# Minibinder design against ElaA

The target was the bacterial protein ElaA, possibly a single domain of it. The site was a largely hydrophobic surface formed by a helix, the strands beside it and nearby loops. All structures were computed, and whether a mutation strengthened, weakened or maintained binding was likewise decided by calculation rather than measurement.

Target sequence: MIFHAAGFAELDTWTLYALLKLRTDVFVVEQRCAYPELDGRDAEPGTRHLWFESNRVPIAYLRLLSDVEEGAPVVRIGRVATVKEARGQGLAGKLLVAALAAAGNTTCVLDAQTEVAEFYGKYGFKQTGPEFVEDGIPHVPMRRDIGG

Starting binder: NEEDLPPTEEELAAAENMFEFIQEEYPPDEEVVEFYKEVMKAAKSFGFSTPSNQRYNRVMREKLREKLKELQ

In silico complex, binder last:
């Protein structure tokens, strides 16, 4: 299993296709949610794509965005996905730790599906606001401050 | 150049906490060596480049290099 991190311009077309296929297979097809999963942010200069590969195939993925909240830089973590057959092996946790290490000494934020908010709590994320519904699924906003 | 100054006590503590967190999730094995190399590459190239974050990342790189030597 091999960890990768890349900006949009560093992705070859085959890798980009595979990452987007993984995301759409999970968030659109499996979750049965018709929405514009490609939101225009994948190509921003501050965006990083992080994934684990097995036998040249991406099996777990997340995206880091560069954002600003309350005048301060934050890293937004999103699109956390693992292929169905690779779940239950801690890959999302390993990938999240890689993301936090790559974000450095910067506050991280995310909107967790409520059902899995406890998972992010193990990595220092705390809920910062009330539950809300996005694309038919309840979410809670979460934040991890510098130093964990 | 502010980034070349010694890290503050807060930056050192934050790096130590993050390093311990990495070690809990990636216990020593043959795959962890390649993981550390890629994480360090990603951390170096990621976009927030304040003097404080540069000092923190330098501490993290030093800690990870020392760990890689222990795993040899």
């Amino acid at each position: 299993m091999i960890f990768h991190a890349a900006g949009f311009a560093e992705l070859d077309t085959w890798t980009l296709y595979a990452l987007l296929k993984l995301r759409t297979d999970v968030f659109v097809v499996e979750q049965r949610c018709a929405y514009p999963e490609l939101d225009g942010r994948d190509a921003e200069p501050g965006t990083r794509h992080l994934w684990f590969e097995s036998n040249r195939v991406p099996i777990a993925y997340l995206r880091l965005l560069s954002d600003v909240e309350e005048g301060a830089p934050v890293v937004r973590i999103g699109r956390v996905a693992t292929v169905k057959e690779a779940r239950g092996q801690g890959l999302a946790g390993k990938l999240l730790v890689a993301a936090l290490a790559a974000a450095g000494n910067t506050t991280c934020v995310l909107d967790a599906q409520t059902e899995v908010a406890e998972f992010y709590g193990k990595y220092g994320f705390k809920q910062t606001g009330p539950e809300f519904v996005e694309d038919g699924i309840p979410h809670v906003p979460m934040r991890r401050d510098i130093g964990g | 150049n502010e980034e070349d100054l010694p890290p503050t006590e807060e930056e050192l503590a934050a790096a130590e906490n993050m390093f311990e967190f990495i070690q809990e999730e990636y216990p020593p094995d043959e795959e962890v060596v390649e993981f550390y190399k890629e994480v360090m590459k990603a951390a170096k190239s990621f976009g927030f480049s304040t003097p404080s974050n540069q000092r923190y990342n330098r501490v993290m790189r030093e800690k990870l290099r020392e760990k890689l030597k222990e795993l040899q």

The 72-residue binder met the target with three helices and their connecting loops. Each design was made from, and compared with, the best one so far, called the reference.

## Ala43→Trp

Binder Ala43, in helix 2, only grazed target Ala101 and Ala102. Tryptophan was predicted to be tolerated but brought no advantage, so the starting design remained the reference. The ring packed against both alanines, suggesting that there was room for it in this pose.

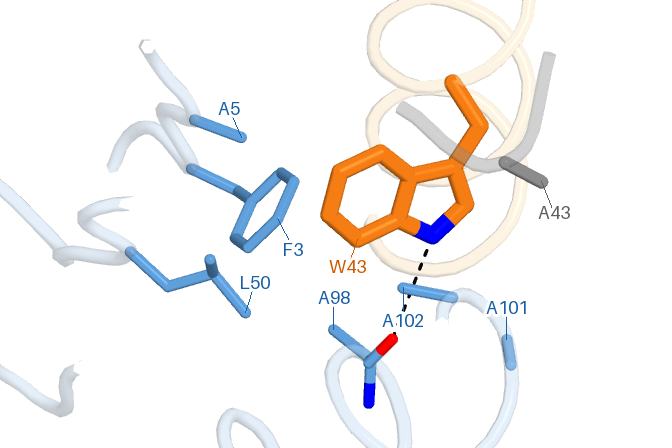
Ala43→Trp near target Ala101 and Ala102, with the old side chain gray, the new one orange and target residues blue. Each close-up shows one of several predicted models, with close polar atoms joined by dashes; the text goes by what most predictions agree on, which may be fewer bonds.

## Tyr26→Val and Tyr56→Phe

Binder Tyr26, in a loop, packed against target Phe52, Lys94 and Val97 and hydrogen-bonded to the Lys94 backbone. Tyr56, in helix 3, lay against target Gly104 and Asn105. The pair was predicted to leave binding about unchanged and was not kept. Val26 retained only the Lys94 packing, while Phe56 preserved its contacts, so neither hydroxyl seemed essential here.

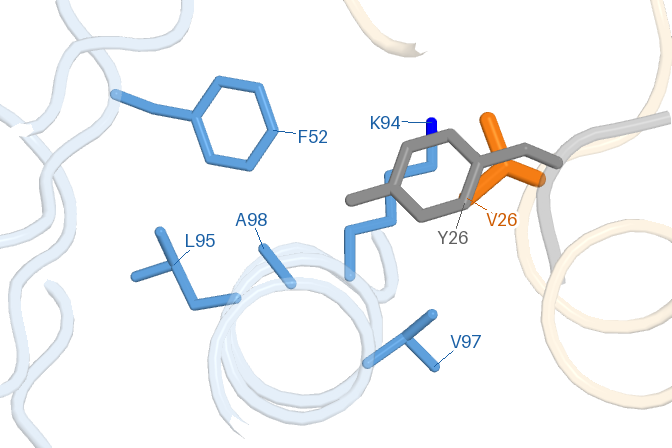
Tyr26→Val with target Phe52, Lys94 and Val97.

## Val32→Asn

Binder Val32, in helix 2, had no steady contact with the target. Asparagine was predicted to improve binding greatly, and this design became the reference. Asn32 made no steady contact either, but binder Asn17 gained a hydrogen bond to the target Gly147 backbone and binder Glu25 a salt bridge with target Lys122, while some other contacts disappeared. The effect was probably indirect, perhaps through how the helices settled.

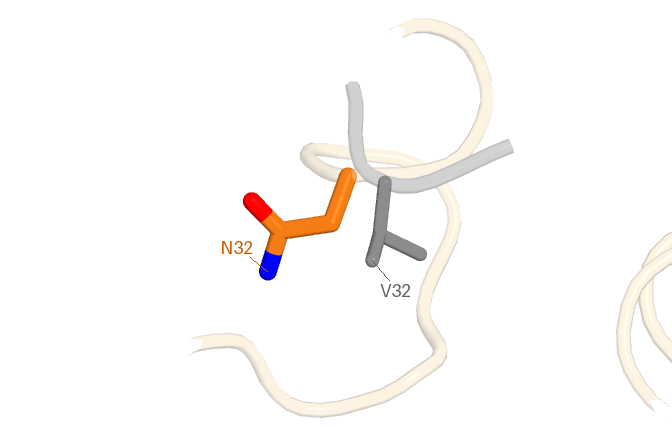
Val32→Asn, with the old binder overlaid on the new pose and no target residue close enough to draw.

## Glu25→Gln

Binder Glu25, in helix 1, formed the salt bridge with target Lys122. Removing its charge was predicted to be tolerated, and the reference stood. Gln25 had no steady partner, and the bond from binder Asn17 to target Gly147 also vanished. Neither polar contact therefore seemed to explain the previous gain.

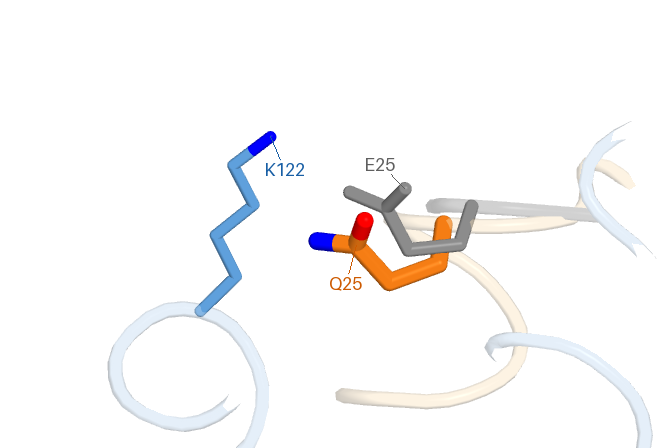
Glu25→Gln with target Lys122.

## Glu11→Tyr

Binder Glu11, in helix 1, lightly brushed target Asn105. Tyrosine was predicted to be severely damaging and was discarded. It packed against Asn105, but the binder shifted, losing its polar links to target Gly147 and Lys122 and the packing of its Ala42 against target Ala98. Accommodating the ring may have disturbed the wider fit.

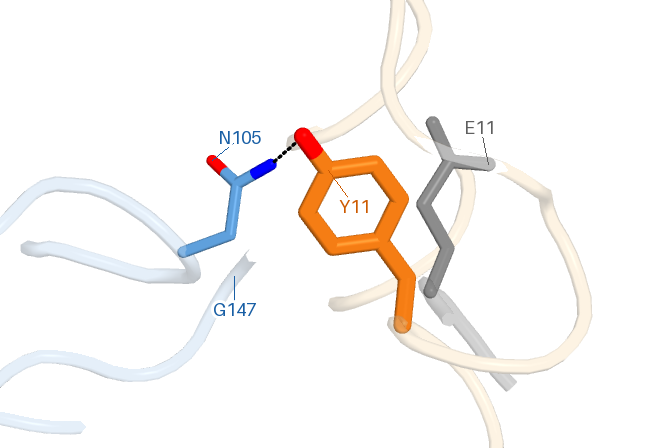
Glu11→Tyr with target Asn105 and Gly147.

## Phe35→Met

Binder Phe35, in helix 2, rested on target Lys94 and Val97. A methionine there was predicted to impair binding and was dropped. It reached target Phe3 and Phe52 instead, and the pose shifted with the same losses as in the previous design. A flexible, unbranched chain may have located the helix less firmly.

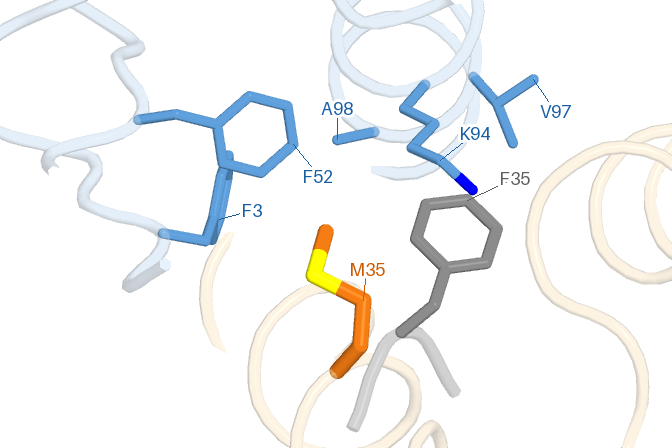
Phe35→Met with target Phe3, Phe52, Lys94 and Val97.

## Ala42→Glu

Binder Ala42, in helix 2, sat against target Phe3 and Ala98. The mutation was predicted to be damaging, leaving the reference in place. Glu42 formed a salt bridge with target Arg48 and packed against Ala5 and Ala102, but the binder moved and its Phe21 left target Tyr123. The new charge pair probably could not repay the cost of fitting a long, charged side chain into a hydrophobic spot.

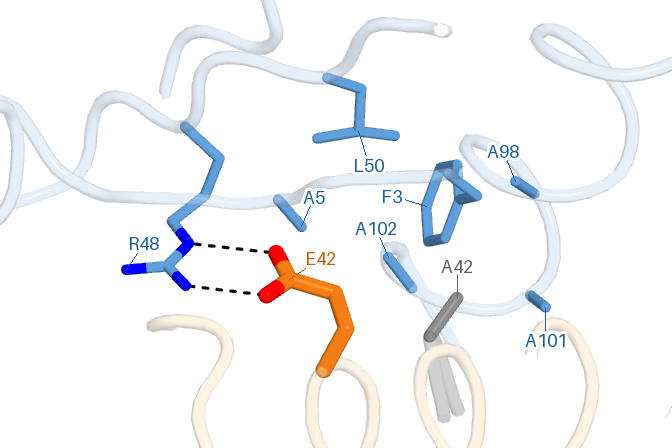
Ala42→Glu with target Phe3, Ala5, Arg48, Ala98 and Ala102.

## Gln23→Lys and Lys37→Met

Neither binder Gln23, in helix 1, nor Lys37, in helix 2, touched the target steadily. Together the mutations were predicted to be advantageous, and both joined Asn32 in the reference. The new residues also stayed off the target, but the pose shifted. Binder Met18 gained target Ala101, and binder Phe21 and Tyr26 replaced Ile22 and Phe35 against target Val97. This repacking may explain the gain, which could not be assigned to either mutation.

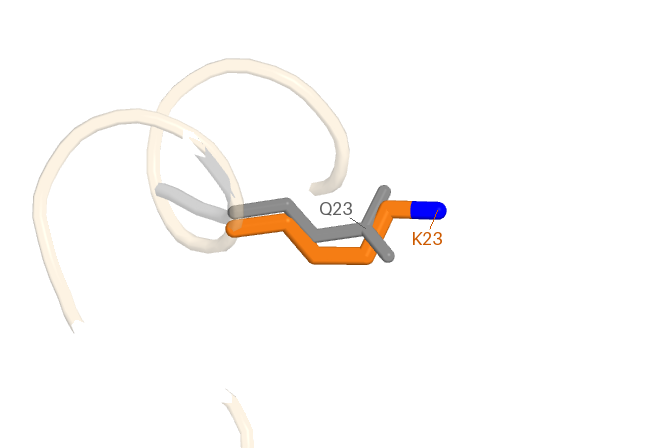
Gln23→Lys, with no target residue near enough to draw.

## Phe48→Leu

Binder Phe48, in the loop after helix 2, packed against target Leu64, Val75, Ala102 and Ala103. Leucine was predicted to impair binding sharply and was rejected. It only skimmed Val75, and binder Phe46, Ser52 and Tyr56 lost contacts too. Hydrophobicity alone seemed insufficient, with the ring's reach probably needed to fill this pocket.

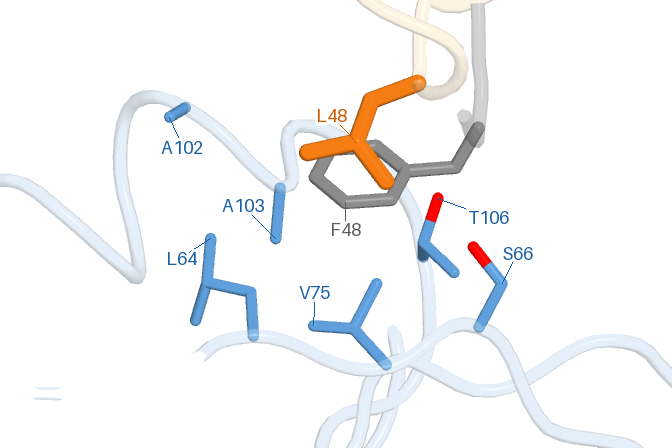
Phe48→Leu with target Leu64, Val75, Ala102 and Ala103.

## Val39→Thr and Phe48→Ser

Binder Val39, in helix 2, lay against target Phe3 and Ala98, and Phe48 occupied the pocket by target Leu64 and Val75. This combination was predicted to be highly damaging and was set aside. The pose shifted, leaving Thr39 grazing target Phe3 and Ala101, and Ser48 grazing Thr106. Given the leucine result, losing the ring could have been enough, so threonine's share remained unknown.

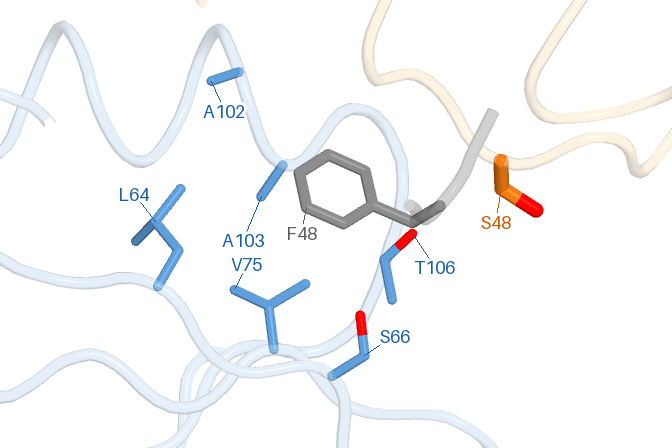
Phe48→Ser with target Leu64, Val75 and Thr106.

## Ala43→Asn

In this reference, binder Ala43 packed against target Ala102. Asparagine was predicted to impair binding severely, so alanine stayed. Asn43 kept that contact, while binder Asn53 lost hydrogen bonds to target Asn105 and Thr106. A polar amide may have suited the nonpolar surface less well than alanine or the earlier tryptophan.

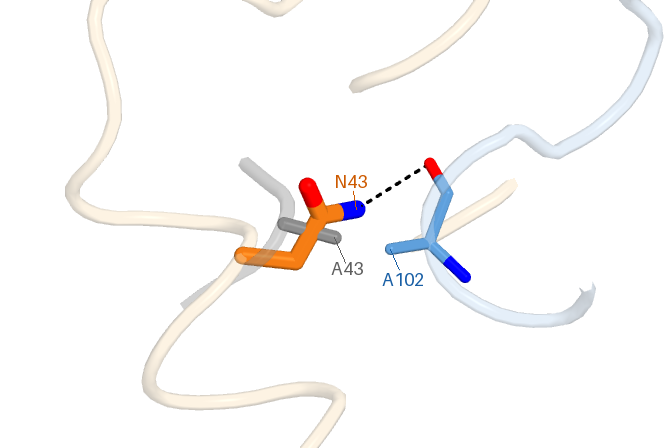
Ala43→Asn with target Ala102.

## Tyr36→Phe

Binder Tyr36, in helix 2, packed against target Val97. Removing the hydroxyl was predicted to improve binding, and Phe36 was carried forward. The ring kept its contact, and a purely nonpolar side chain plausibly matched the valine better. Binder Asn53 lost the same hydrogen bonds as in the previous design, so their loss alone was unlikely to explain that outcome.

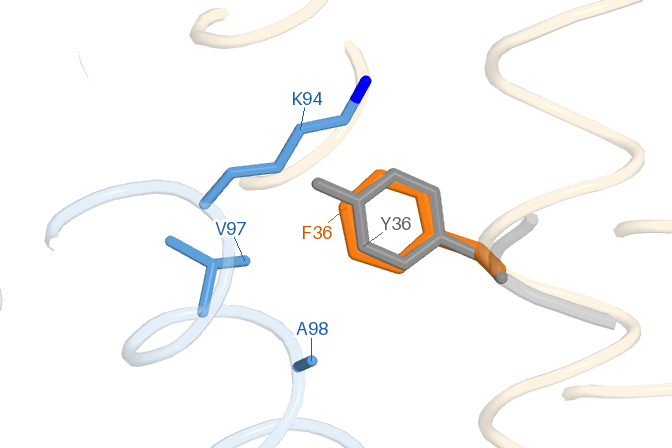
Tyr36→Phe with target Lys94, Val97 and Ala98.

## Tyr26→Leu and Tyr56→Leu

Binder Tyr26 packed against target Lys94 and Val97, and Tyr56 against Ala101 and Gly104. They also hydrogen-bonded to the backbones of Lys94 and Ala101, respectively. The leucines were predicted to be damaging and were not adopted. Both bonds disappeared, leaving Leu26 on Lys94 and Leu56 on Gly104. Since the earlier Val26 and Phe56 pair was tolerated, the ring at 56 may have mattered more, although the references differed and neither position was tested alone.

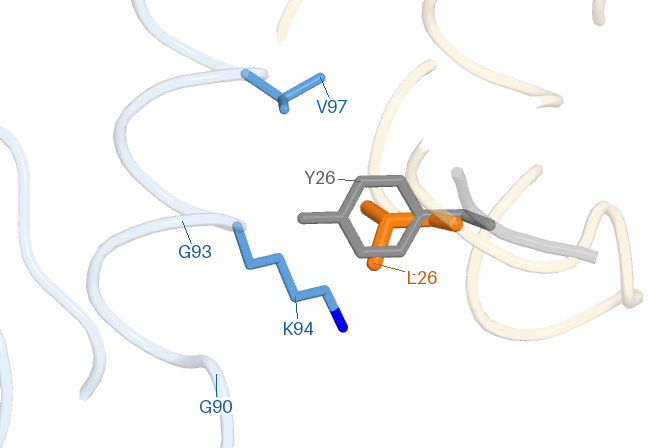
Tyr26→Leu with target Lys94 and Val97.

## Glu38→Leu

Binder Glu38, in helix 2, made marginal contact with target Phe3. Predicted binding was essentially unaffected by leucine, which was not retained. Leu38 was just as marginal, probably lying too far out for its hydrophobicity to help.

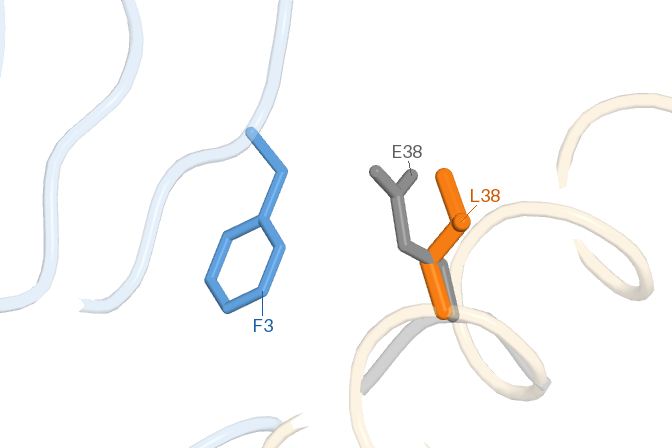
Glu38→Leu with target Phe3.

## Ala43→Ile

Binder Ala43 still rested on target Ala102. Isoleucine was predicted to be strongly damaging, and the reference was unchanged. Ile43 kept the contact, but binder Phe46 lost target Leu50, Phe48 lost target Leu64, and Asn32 lost a hydrogen bond it had by then formed with target Lys94. Branching near the backbone may have displaced the neighboring loop. Size alone was a poor explanation, since tryptophan had fitted, albeit in the starting pose.

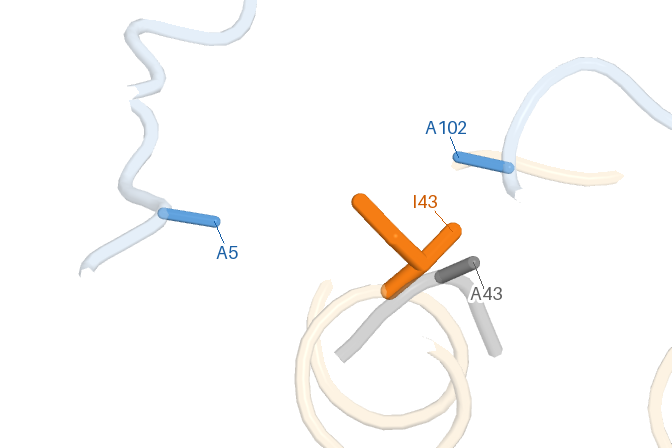
Ala43→Ile with target Ala5 and Ala102.

## Phe35→Leu

Binder Phe35 now packed against target Phe3, Phe52, Lys94 and Ala98. Leucine was predicted to be tolerated, without displacing the reference. It kept only Phe52, but binder Phe36 gained target Ala98 and binder Glu25 paired with target Lys122, perhaps compensating. The contrast with methionine could reflect either side-chain shape or the changed reference.

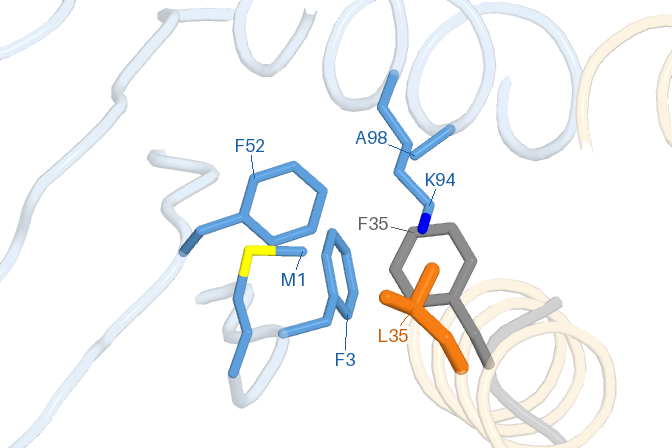
Phe35→Leu with target Phe3, Phe52, Lys94 and Ala98.

## Glu11→Asn and Phe46→Asp

Binder Glu11 brushed target Asn105, while Phe46, in the loop after helix 2, packed against target Ala5, Arg48, Leu50, Leu64 and Ala102. The two mutations were predicted to impair binding and were discarded. Asn11 remained peripheral, and Asp46 traded all that packing for a salt bridge with Arg48. This trade was the likelier cause, though it was not tested separately.

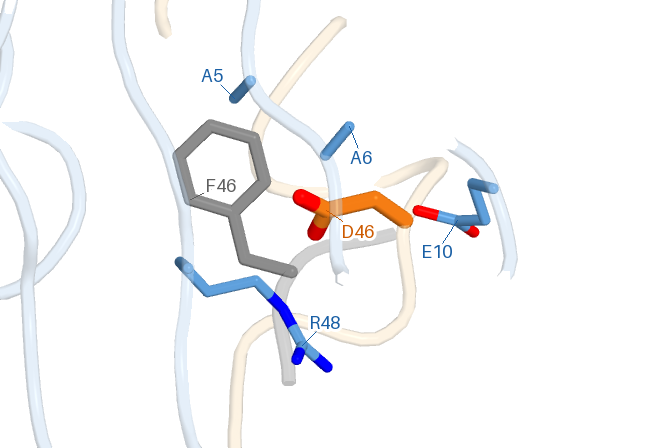
Phe46→Asp near target Ala5 and Arg48, with the old binder overlaid on the new pose.

## Met40→Thr and Phe46→Leu

Binder Met40, in helix 2, lay against target Ala101, and Phe46 covered the patch around target Leu50 and Leu64. Changing both was predicted to be very damaging, so neither mutation was kept. Thr40 had no steady contact, Leu46 retained only target Arg48 and Ala102, and binder Tyr56 came away from target Ala101. Both smaller side chains probably left gaps, but their effects could not be separated.

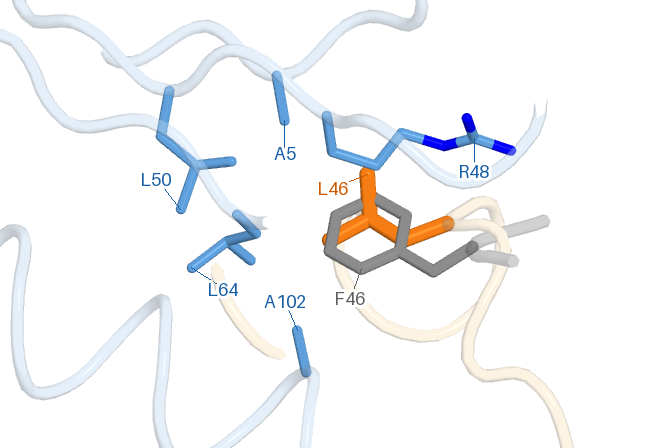
Phe46→Leu with target Ala5, Arg48, Leu50, Leu64 and Ala102.

## The resulting binder

The best design carried Gln23→Lys, Val32→Asn, Tyr36→Phe and Lys37→Met. It was predicted to bind far better than the starting design, with a confidently modelled interface.

Final binder: NEEDLPPTEEELAAAENMFEFIKEEYPPDEENVEFFMEVMKAAKSFGFSTPSNQRYNRVMREKLREKLKELQ

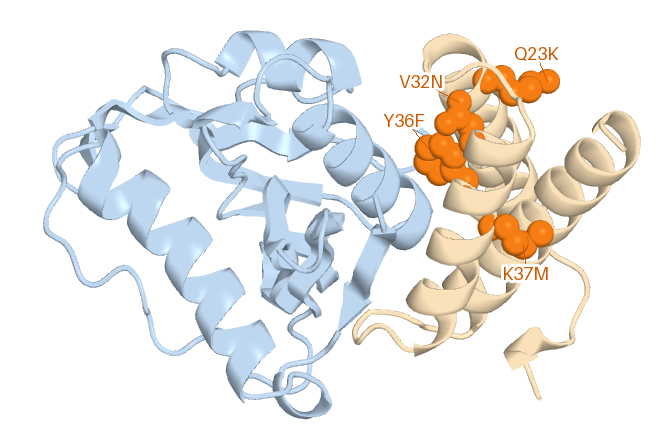
The final complex, with the target pale blue, the binder pale orange and the mutated side chains as orange spheres.

## What the predictions favored

The predictions favored hydrophobic coverage of the target helix from Val97 to Ala103 and its neighboring strands. The clearest requirement was the ring of binder Phe48 against target Leu64 and Val75. Binder Phe46 and an aromatic residue at 56 also appeared valuable, on evidence from paired mutations. Phenylalanine suited binder position 36, alanine was the safest choice at 42 and 43, and position 35 accepted phenylalanine or leucine. Binder Met18, Phe21, Tyr26, Val39 and Met40 completed the packing, though none was changed alone.

Gains also came from binder Asn32 and the Lys23 and Met37 pair, which had no steady target contact when introduced. The predictions argued against shrinking the loop phenylalanines, placing tyrosine at binder position 11, methionine at 35, or asparagine or isoleucine at 43, and exchanging hydrophobic packing for a salt bridge with target Arg48.